# Side-chain changes in a minibinder against a Commensalibacter Rap1a domain protein

The target is a Rap1a immunity protein domain-containing protein from Commensalibacter.

Target sequence: MKTKIAVLLAGFGFMALSGAQHADAQRVTPLQAGKFLQLCKNEKALKTCDAYISGIADSVAYSKMFAKNQGDINAPAGFCIATNVSGKEMRDKVIAWMDGHSDKLSQPAGAAVFTALHDAYPCNTKKDGKQ

Starting binder sequence: SSFMEVFLDYFNKNRPNTKNPDIEFGSAMGDFYAEYYEKYGDNYTDEQAKKEIEEFMDKFYLSS

Modelled complex:
């Protein structure tokens, strides 16, 4: 049978694999948008904030690219972020959105971030530019 | 591009016809990226990240 060879990884990883032996493993999962906003305003946690936002952005980019590759050019996407947009720019957009929607900060952080990116990065920015 | 193939295959098999861009999946990806950064910081490679994403996708599929 398969032996749980993860034991070999735990040779030194017993501490490293826990990763949260003293932090209690609640460092990477923002609970509510308000807590996540505080994380994104903390200069010591900006990279963690950026990582969370990038994960949400990548999930949509991957889904959109595969739909297009299968010939579904009309597949809906929640937002359209150009490849040259930096993590800092996305963070600034998310912070601005959350600062302007204090009544929505009790929502889960993922829903709030998704909505912020939807508002900041529409898929047809100048569709009606003429009329 | 193997990341794209994994995501689309999972998406097509487990969440057909969702018009809401999978806030649940996006949130899970966000949690995964943040947790991965907390564990490794900037000391990961693209190959390592790809491997961890594939493992995450397997777990997410099994939990749904």
């Amino acid at each position: 049978m398969k032996t749980k060879i993860a034991v070999l990884l735990a040779g030194f990883g017993f501490m490293a694999l826990s990763g949260a032996q003293h932090a209690d493993a609640q460092r990477v999962t923002p609970l509510q948008a308000g807590k996540f906003l505080q994380l994104c305003k903390n200069e010591k946690a900006l990279k963690t904030c950026d990582a969370y936002i990038s994960g949400i952005a990548d999930s949509v980019a991957y889904s959109k690219m595969f739909a297009k590759n299968q010939g579904d050019i009309n597949a809906p996407a929640g937002f359209c972020i150009a490849t040259n947009v930096s993590g800092k720019e996305m963070r600034d957009k998310v912070i601005a959105w959350m600062d302007g929607h204090s009544d929505k900060l009790s929502q889960p952080a993922g829903a709030a971030v998704f909505t912020a990116l939807h508002d900041a990065y529409p898929c047809n920015t100048k569709k009606d530019g003429k009329q | 591009s193997s990341f794209m193939e994994v995501f689309l295959d999972y998406f097509n098999k487990n969440r057909p016809n969702t018009k809401n861009p999978d806030i649940e999946f996006g949130s899970a990806m966000g949690d995964f990226y943040a947790e991965y950064y907390e564990k490794y910081g900037d000391n990961y490679t693209d190959e390592q990240a790809k491997k961890e994403i594939e493992e995450f996708m397997d777990k997410f599929y099994l939990s749904s």

No measurements enter this document; every structure and every effect on binding is predicted.

## 1. G26S

The binder is changed by G26S, and the predicted result is stronger binding. Gly26, in the binder's second helix, only grazes target Gly55, Ile56 and Ser59. Serine adds a hydroxyl that hydrogen-bonds to target Ser59, and it also rests against target Phe114. The binder settles a little differently, bringing its Leu8 against target Met65 and its Pro21 against target Ser63 and Phe66.

In this background, a small side chain seems to use space that glycine leaves empty, although the repositioning may matter as much as the hydrogen bond. This mutant becomes the parent, the best design so far, on which the next mutation is made.

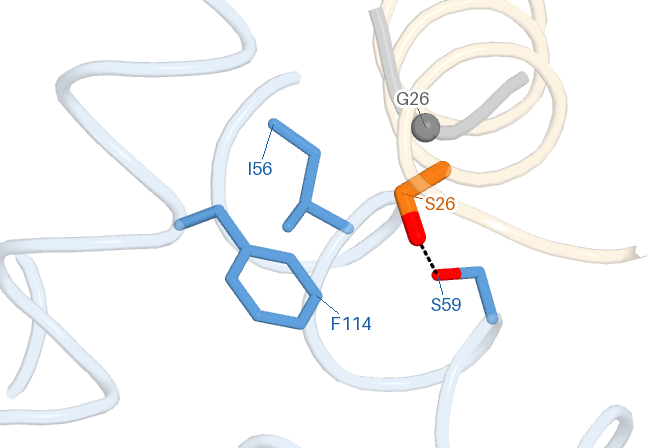
G26S with target Ile56, Ser59 and Phe114, showing the old residue in gray, the new one in orange and target residues in blue. Here and below, any dashes link polar atoms that lie close in one sampled model; the text goes by what most predictions agree on, which may be fewer bonds.

## 2. S26G+M29F

When S26G+M29F is assessed, the binder is predicted to fall far short of the parent. In the parent, Met29 of helix 2 lies across target Gly55, Ser59 and Tyr62, while binder Ser26 engages target Ser59 and Phe114. The mutant cannot be placed reliably on the target, so it has no contacts to interpret.

Because S26G merely restores the starting residue, suspicion falls on M29F: a rigid ring may not fit where flexible methionine does. The drop from the parent, however, belongs to the pair. Neither mutation is kept.

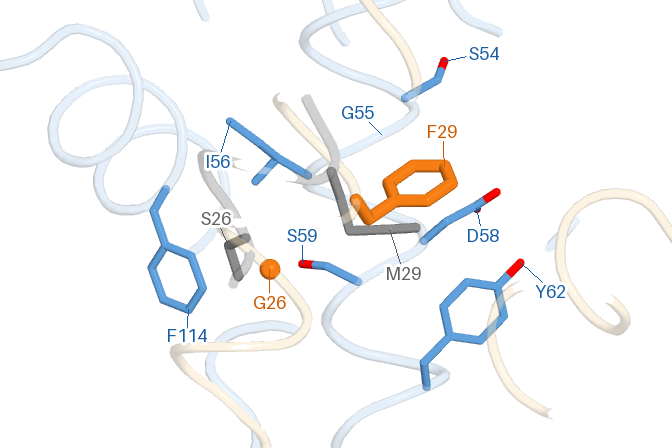
S26G+M29F laid onto the parent's pose, with target residues including Gly55, Ser59, Tyr62 and Phe114.

## 3. M4A

Mutant M4A, modelled against the target, shows essentially no change in affinity. Met4 in binder helix 1 touches target Ala61, whereas Ala4 makes a backbone hydrogen bond with target Tyr62. Target Phe66 also exchanges partners, leaving binder Pro21 for Asn17. These trades may cancel, and the long methionine side chain appears dispensable here. With nothing gained, the parent retains Met4.

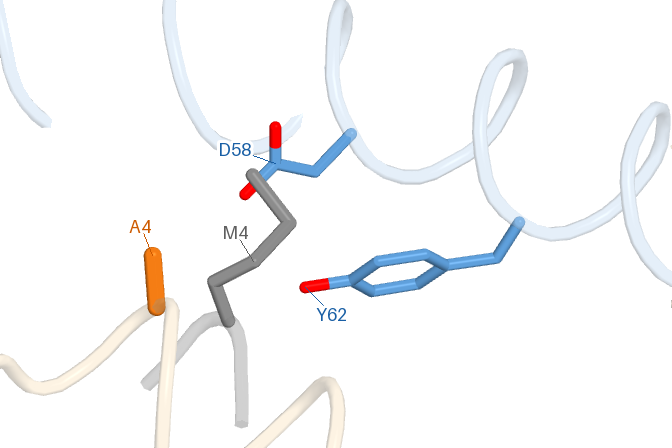
M4A with target Asp58 and Tyr62, the parent laid onto the mutant's pose.

## 4. F60R

For the binder carrying F60R, predicted association with the target is favored over that of the parent. Phe60, in binder helix 3, has no lasting contact with the target, but Arg60 leans against Val28 in a target loop. As the binder adjusts, its Ser26 gains contact with target Ile56, while its Phe7, Leu8 and Pro21 leave target Tyr62, Met65 and Ser63, respectively.

Arginine has a long stem that can pack and a polar tip that tolerates water, a combination that plausibly suits this loop. F60R joins G26S in the parent.

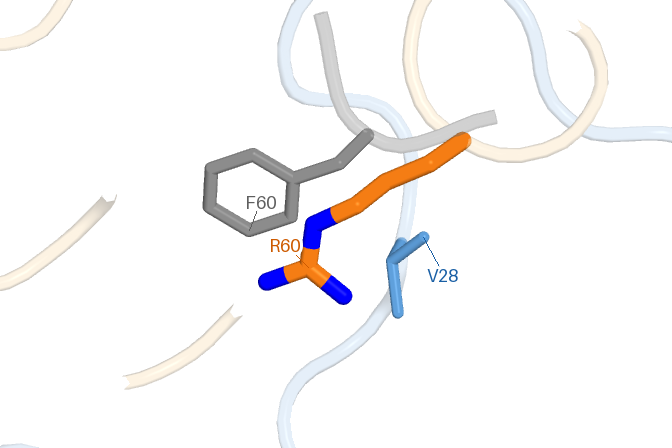
F60R with target Val28, the previous binder laid onto the mutant's pose.

## 5. N14L

The N14L mutant loses a great deal of predicted affinity. Neither asparagine nor leucine at this helix 1 position holds a contact with the target. The binder nevertheless moves: its Phe7, Leu8 and Phe11 meet target Tyr62, Met65 and Phe66, and its Tyr37 leaves target Thr48.

These contacts do not readily explain so large a loss, and they show that added hydrophobic contact need not improve a design. The parent stays as it is.

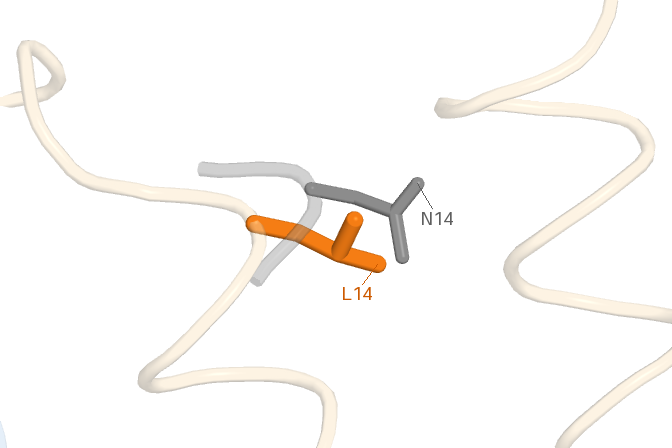
N14L with the parent laid onto the mutant's pose and no target residue near enough to draw.

## 6. R60K

Under R60K, binding is predicted to be far worse. Where binder Arg60 rests against target Val28, Lys60 places its positive charge near target Arg27. In the altered pose, binder Asp31 hydrogen-bonds to target Thr29, and binder Met29 and Glu38 reach target Tyr62 and Val28. Meanwhile binder Met4 and Tyr37 lose target Asp58 and Thr48.

Both side chains are positive, so net charge cannot explain the difference. Lysine concentrates its charge in a small amino group, while arginine spreads it over a flat guanidinium group that may sit more comfortably beside this loop. Arg60 stays.

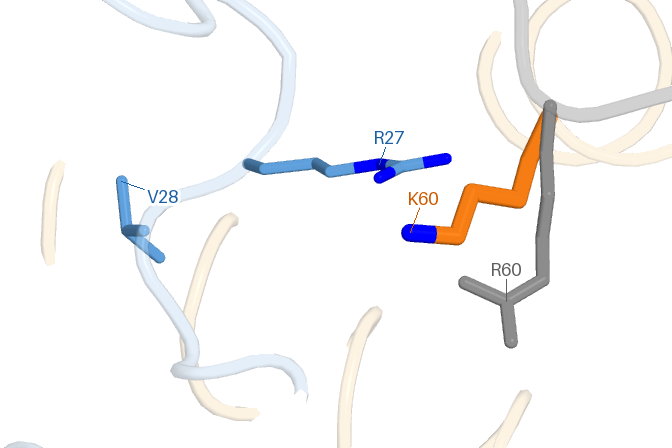
R60K with target Arg27 and Val28.

## 7. Y37V

The next change is Y37V, and what follows in the prediction is a large impairment of binding. Tyr37 of binder helix 2 lies against target Lys47 and Thr48. Valine still touches Lys47, but trades Thr48 for target Ala51 as the binder repositions.

A short, branched side chain probably cannot cover this stretch of target helix as an aromatic ring does, and valine is also a relatively poor helix former. The parent keeps Tyr37.

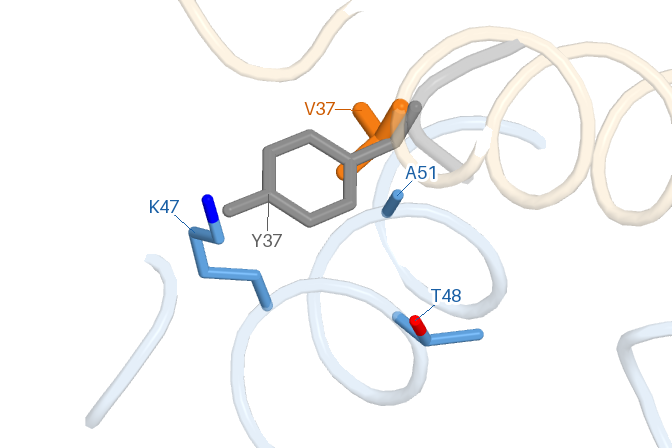
Y37V with target Lys47, Thr48 and Ala51.

## 8. E35D

With E35D, the binder is predicted to underperform the parent by a wide margin. Glu35 in helix 2 has no persistent target partner, and Asp35 only brushes target Val28. The binder moves somewhat, and its Glu38 also meets Val28.

The contacts offer little explanation. Aspartate keeps the charge but is less favorable in helices than glutamate, so it may unsettle the helix that carries most of the interface. The mutation is dropped.

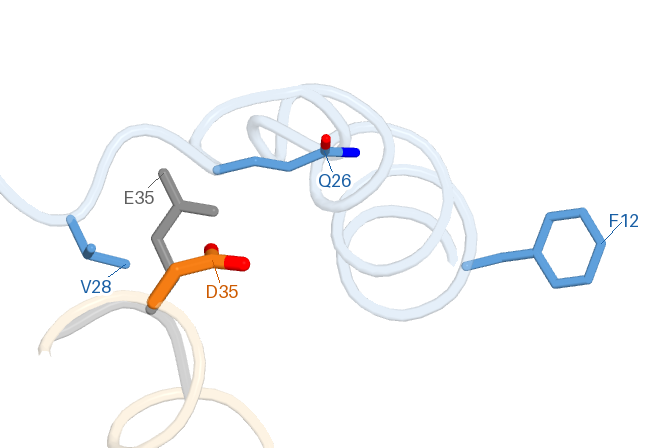
E35D with target Phe12, Gln26 and Val28.

## 9. E52D

Mutant E52D shows a large loss in computed affinity. Position 52, in binder helix 3, makes no stable contact with the target as either residue, yet the mutant adopts a different binding pose. No lost contact at this position accounts for that. The weaker helix preference of aspartate is again a possible cause, and Glu52 is retained.

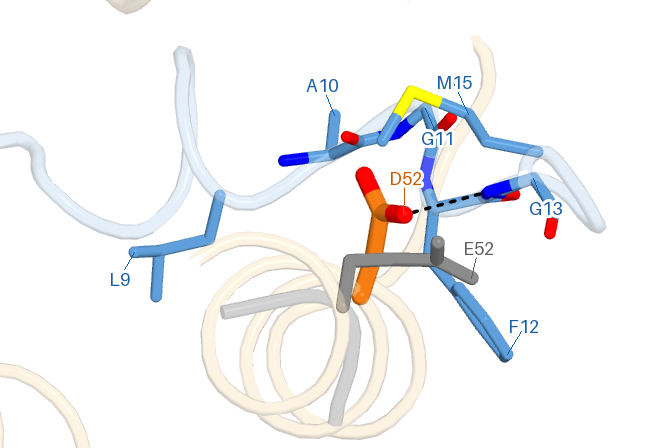
E52D with the parent laid onto the mutant's pose and target residues including Leu9, Phe12 and Met15.

## 10. K39L

For the binder carrying K39L, modelled association is strongly disfavored relative to the parent. Neither Lys39 nor Leu39 in helix 2 engages the target consistently, although the binder's placement changes a little. Removing a charge could disturb interactions within the binder, but the contacts leave the cause open. The parent keeps Lys39.

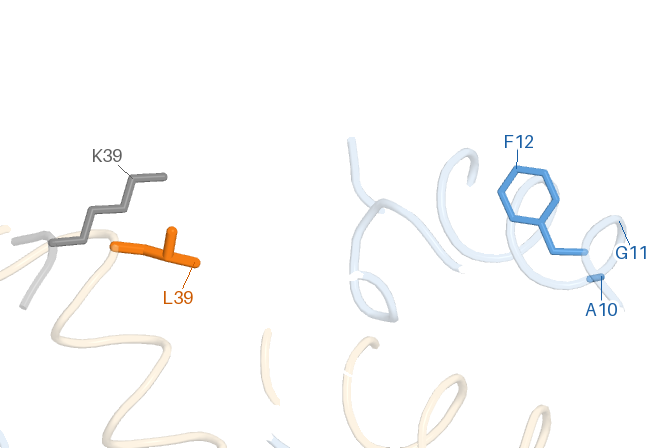
K39L with target Ala10, Gly11 and Phe12.

## 11. R60A

The R60A mutant is expected to lose much of its affinity. Binder Arg60 reaches target Val28, whereas Ala60 finds no regular partner, and the binder docks in a different way.

Alanine removes any charge repulsion at this position, but it also removes the reach. Taken with phenylalanine and lysine, it suggests that the loop favors arginine's particular combination of length and shape. Arg60 remains.

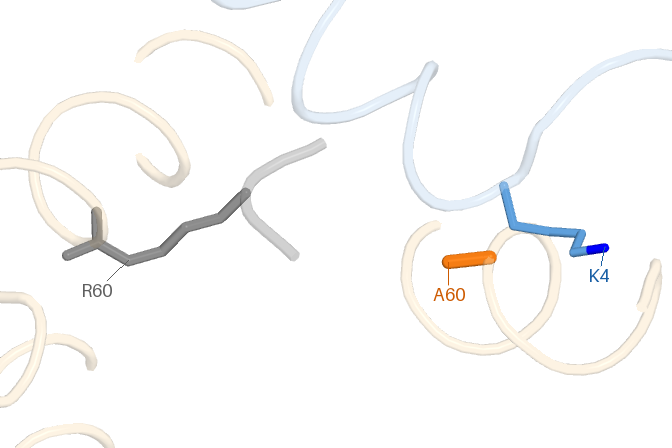
R60A with target Lys4, the parent laid onto the mutant's pose.

## 12. N14L+S26G

Under N14L+S26G, predicted binding is about the same as the parent's. Binder position 14 still has no settled target contact. Binder Ser26 gives up its hydrogen bond to target Ser59 and its packing against target Ile56 and Phe114. In the adjusted pose, Gly26 only skims target Gly55, Ile56 and Ser59.

N14L alone is very damaging in this same parent, so S26G offsets it, even though serine is preferred in the starting background. The effects are not additive, and the contacts do not reveal why. The pair is not carried forward.

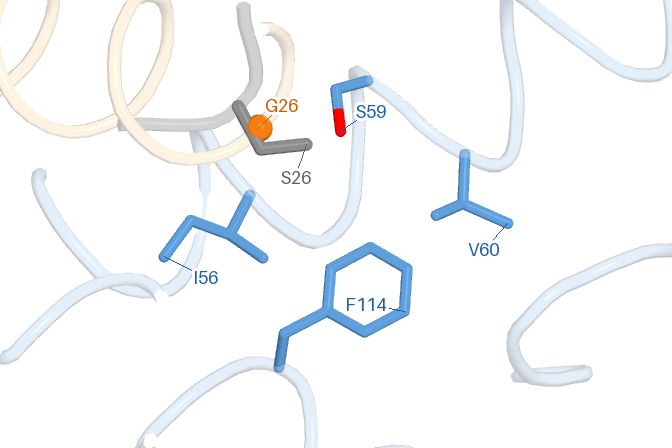
The S26G site of N14L+S26G, with target Ile56, Ser59, Val60 and Phe114.

## 13. D58L

The binder is altered by D58L, and predicted binding is severely impaired. Binder position 58, in helix 3, lacks a consistent target contact before and after, but the mutant takes up another pose. As with K39L, a charged residue away from the direct contacts becomes leucine, and the interface gives no local explanation for the loss. The binder keeps Asp58.

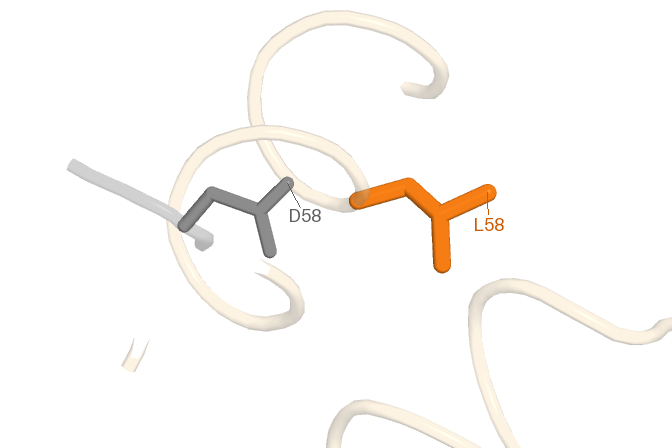
D58L with the parent laid onto the mutant's pose and no target residue within drawing range.

## 14. N12K+N14L

On assessment of N12K+N14L, the binder is predicted to outperform the parent. Neither helix 1 position holds on to the target before or after, and the contact changes appear elsewhere as the binder resettles. Binder Arg60 now lies against target Gln26, hydrogen-bonds to it, and forms a backbone-to-backbone hydrogen bond with target Arg27. Binder Met4 leaves target Asp58, and binder Ser26 loses its hydrogen bond to target Ser59.

The benefit may be indirect, arising from closer engagement of the target loop. Adding N12K turns the unfavorable N14L mutant into an improvement, but N12K is not tested alone, so its effect without Leu14 is unknown. Both mutations enter the parent.

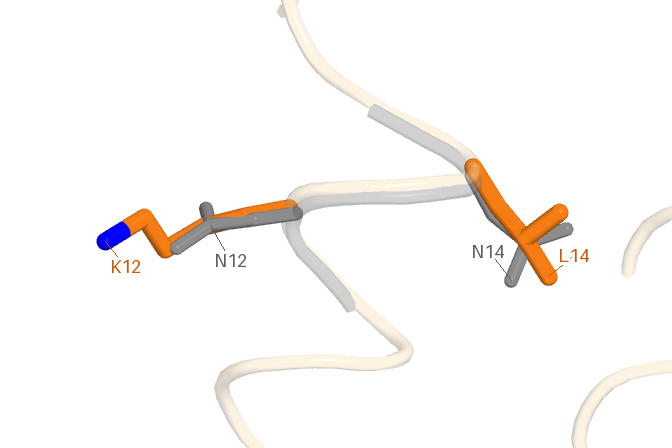
N12K+N14L, with no target residue close enough to be shown.

## 15. R60K

Mutant R60K, modelled in the new parent, shows a loss in affinity. Binder Arg60's interactions with target Gln26 and the Arg27 backbone disappear, and Lys60 again sits near the like charge of target Arg27. The repositioned binder gains a salt bridge from its Asp31 to target Arg27, a hydrogen bond from Asp31 to target Thr29, and contact between its Glu35 and target Val28. Binder Tyr37 and Tyr61 lose target Thr48 and Gln26.

The new salt bridge may help explain why the penalty is milder than in mutant 6. Arginine is preferred in both backgrounds and is kept.

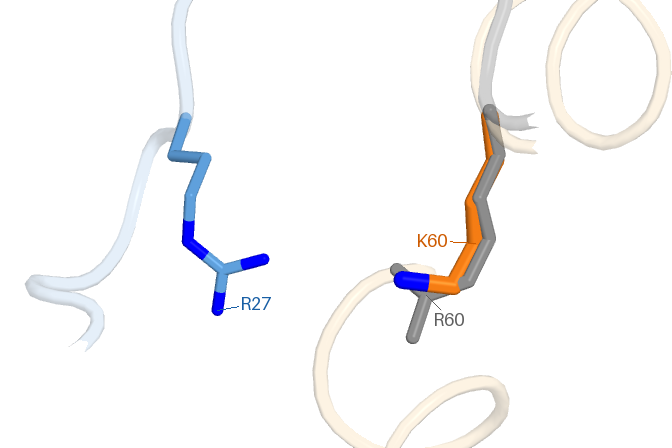
R60K with target Arg27, the parent laid onto the mutant's pose.

## 16. A34P

For the binder carrying A34P, predicted association is heavily disfavored relative to the parent. Ala34 in binder helix 2 fits against target Tyr52, but with proline no dependable arrangement of the complex emerges. Proline lacks the backbone amide hydrogen needed for helical hydrogen bonding, so it probably distorts the helix between binder Tyr33 and Tyr37. Ala34 is retained.

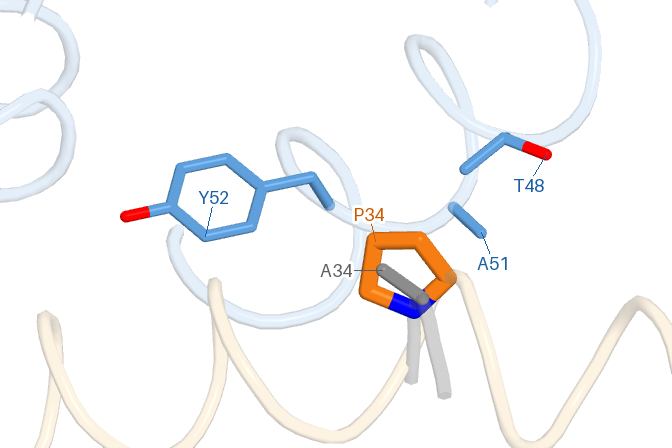
A34P laid onto the parent's pose, with target Thr48, Ala51 and Tyr52.

## The resulting design and what the target favors

The best design of the series is mutant 14, which carries N12K+N14L+G26S+F60R relative to the start. It is predicted to bind far better than the starting binder, and its interface is modelled with confidence.

Final binder sequence: SSFMEVFLDYFKKLRPNTKNPDIEFSSAMGDFYAEYYEKYGDNYTDEQAKKEIEEFMDKRYLSS

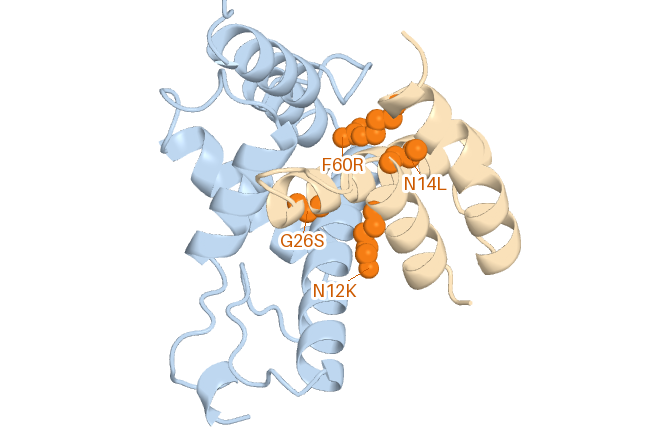
The whole final complex, with the target in pale blue, the binder in pale orange and side chains that differ from the start as orange spheres.

The predictions favor a binder whose second helix lies intact along the target's helical surface. Hydrophobic binder residues cover one end: Ile23 meets target Ala111 and Phe114, Phe25 meets target Ser59, and Met29 meets target Gly55 and Ser59. Binder Ser26 fits against target Ile56, and its hydrogen bond to Ser59 is not required. Further along, binder Tyr33 spans target Ala51, Ser54 and Gly55 and hydrogen-bonds to target Asp58. Small Ala34 of the binder faces target Tyr52, and aromatic Tyr37 covers target Lys47 and Thr48. Acidic binder residues finish this patch, with Glu38 hydrogen-bonding to target Thr48 and loop residue Asp42 forming a salt bridge with target Lys47. Of these positions, only 26, 29, 34 and 37 are probed by mutation.

At the target loop from Ala25 to Val28, the predictions favor arginine at binder position 60 over phenylalanine, lysine or alanine, with binder Tyr61 alongside against target Ala25 and Gln26. Binder helix 1 adds Met4 and Leu8 against target Tyr62, while its Lys12 and Leu14 appear to help indirectly as a pair.

The predictions disfavor proline at binder position 34, valine at 37, N14L on its own and probably phenylalanine at 29. They also favor keeping binder Glu35, Lys39, Glu52 and Asp58: although these make no lasting target contact, shortening either glutamate to aspartate, or replacing Lys39 or Asp58 with leucine, carries a large predicted cost.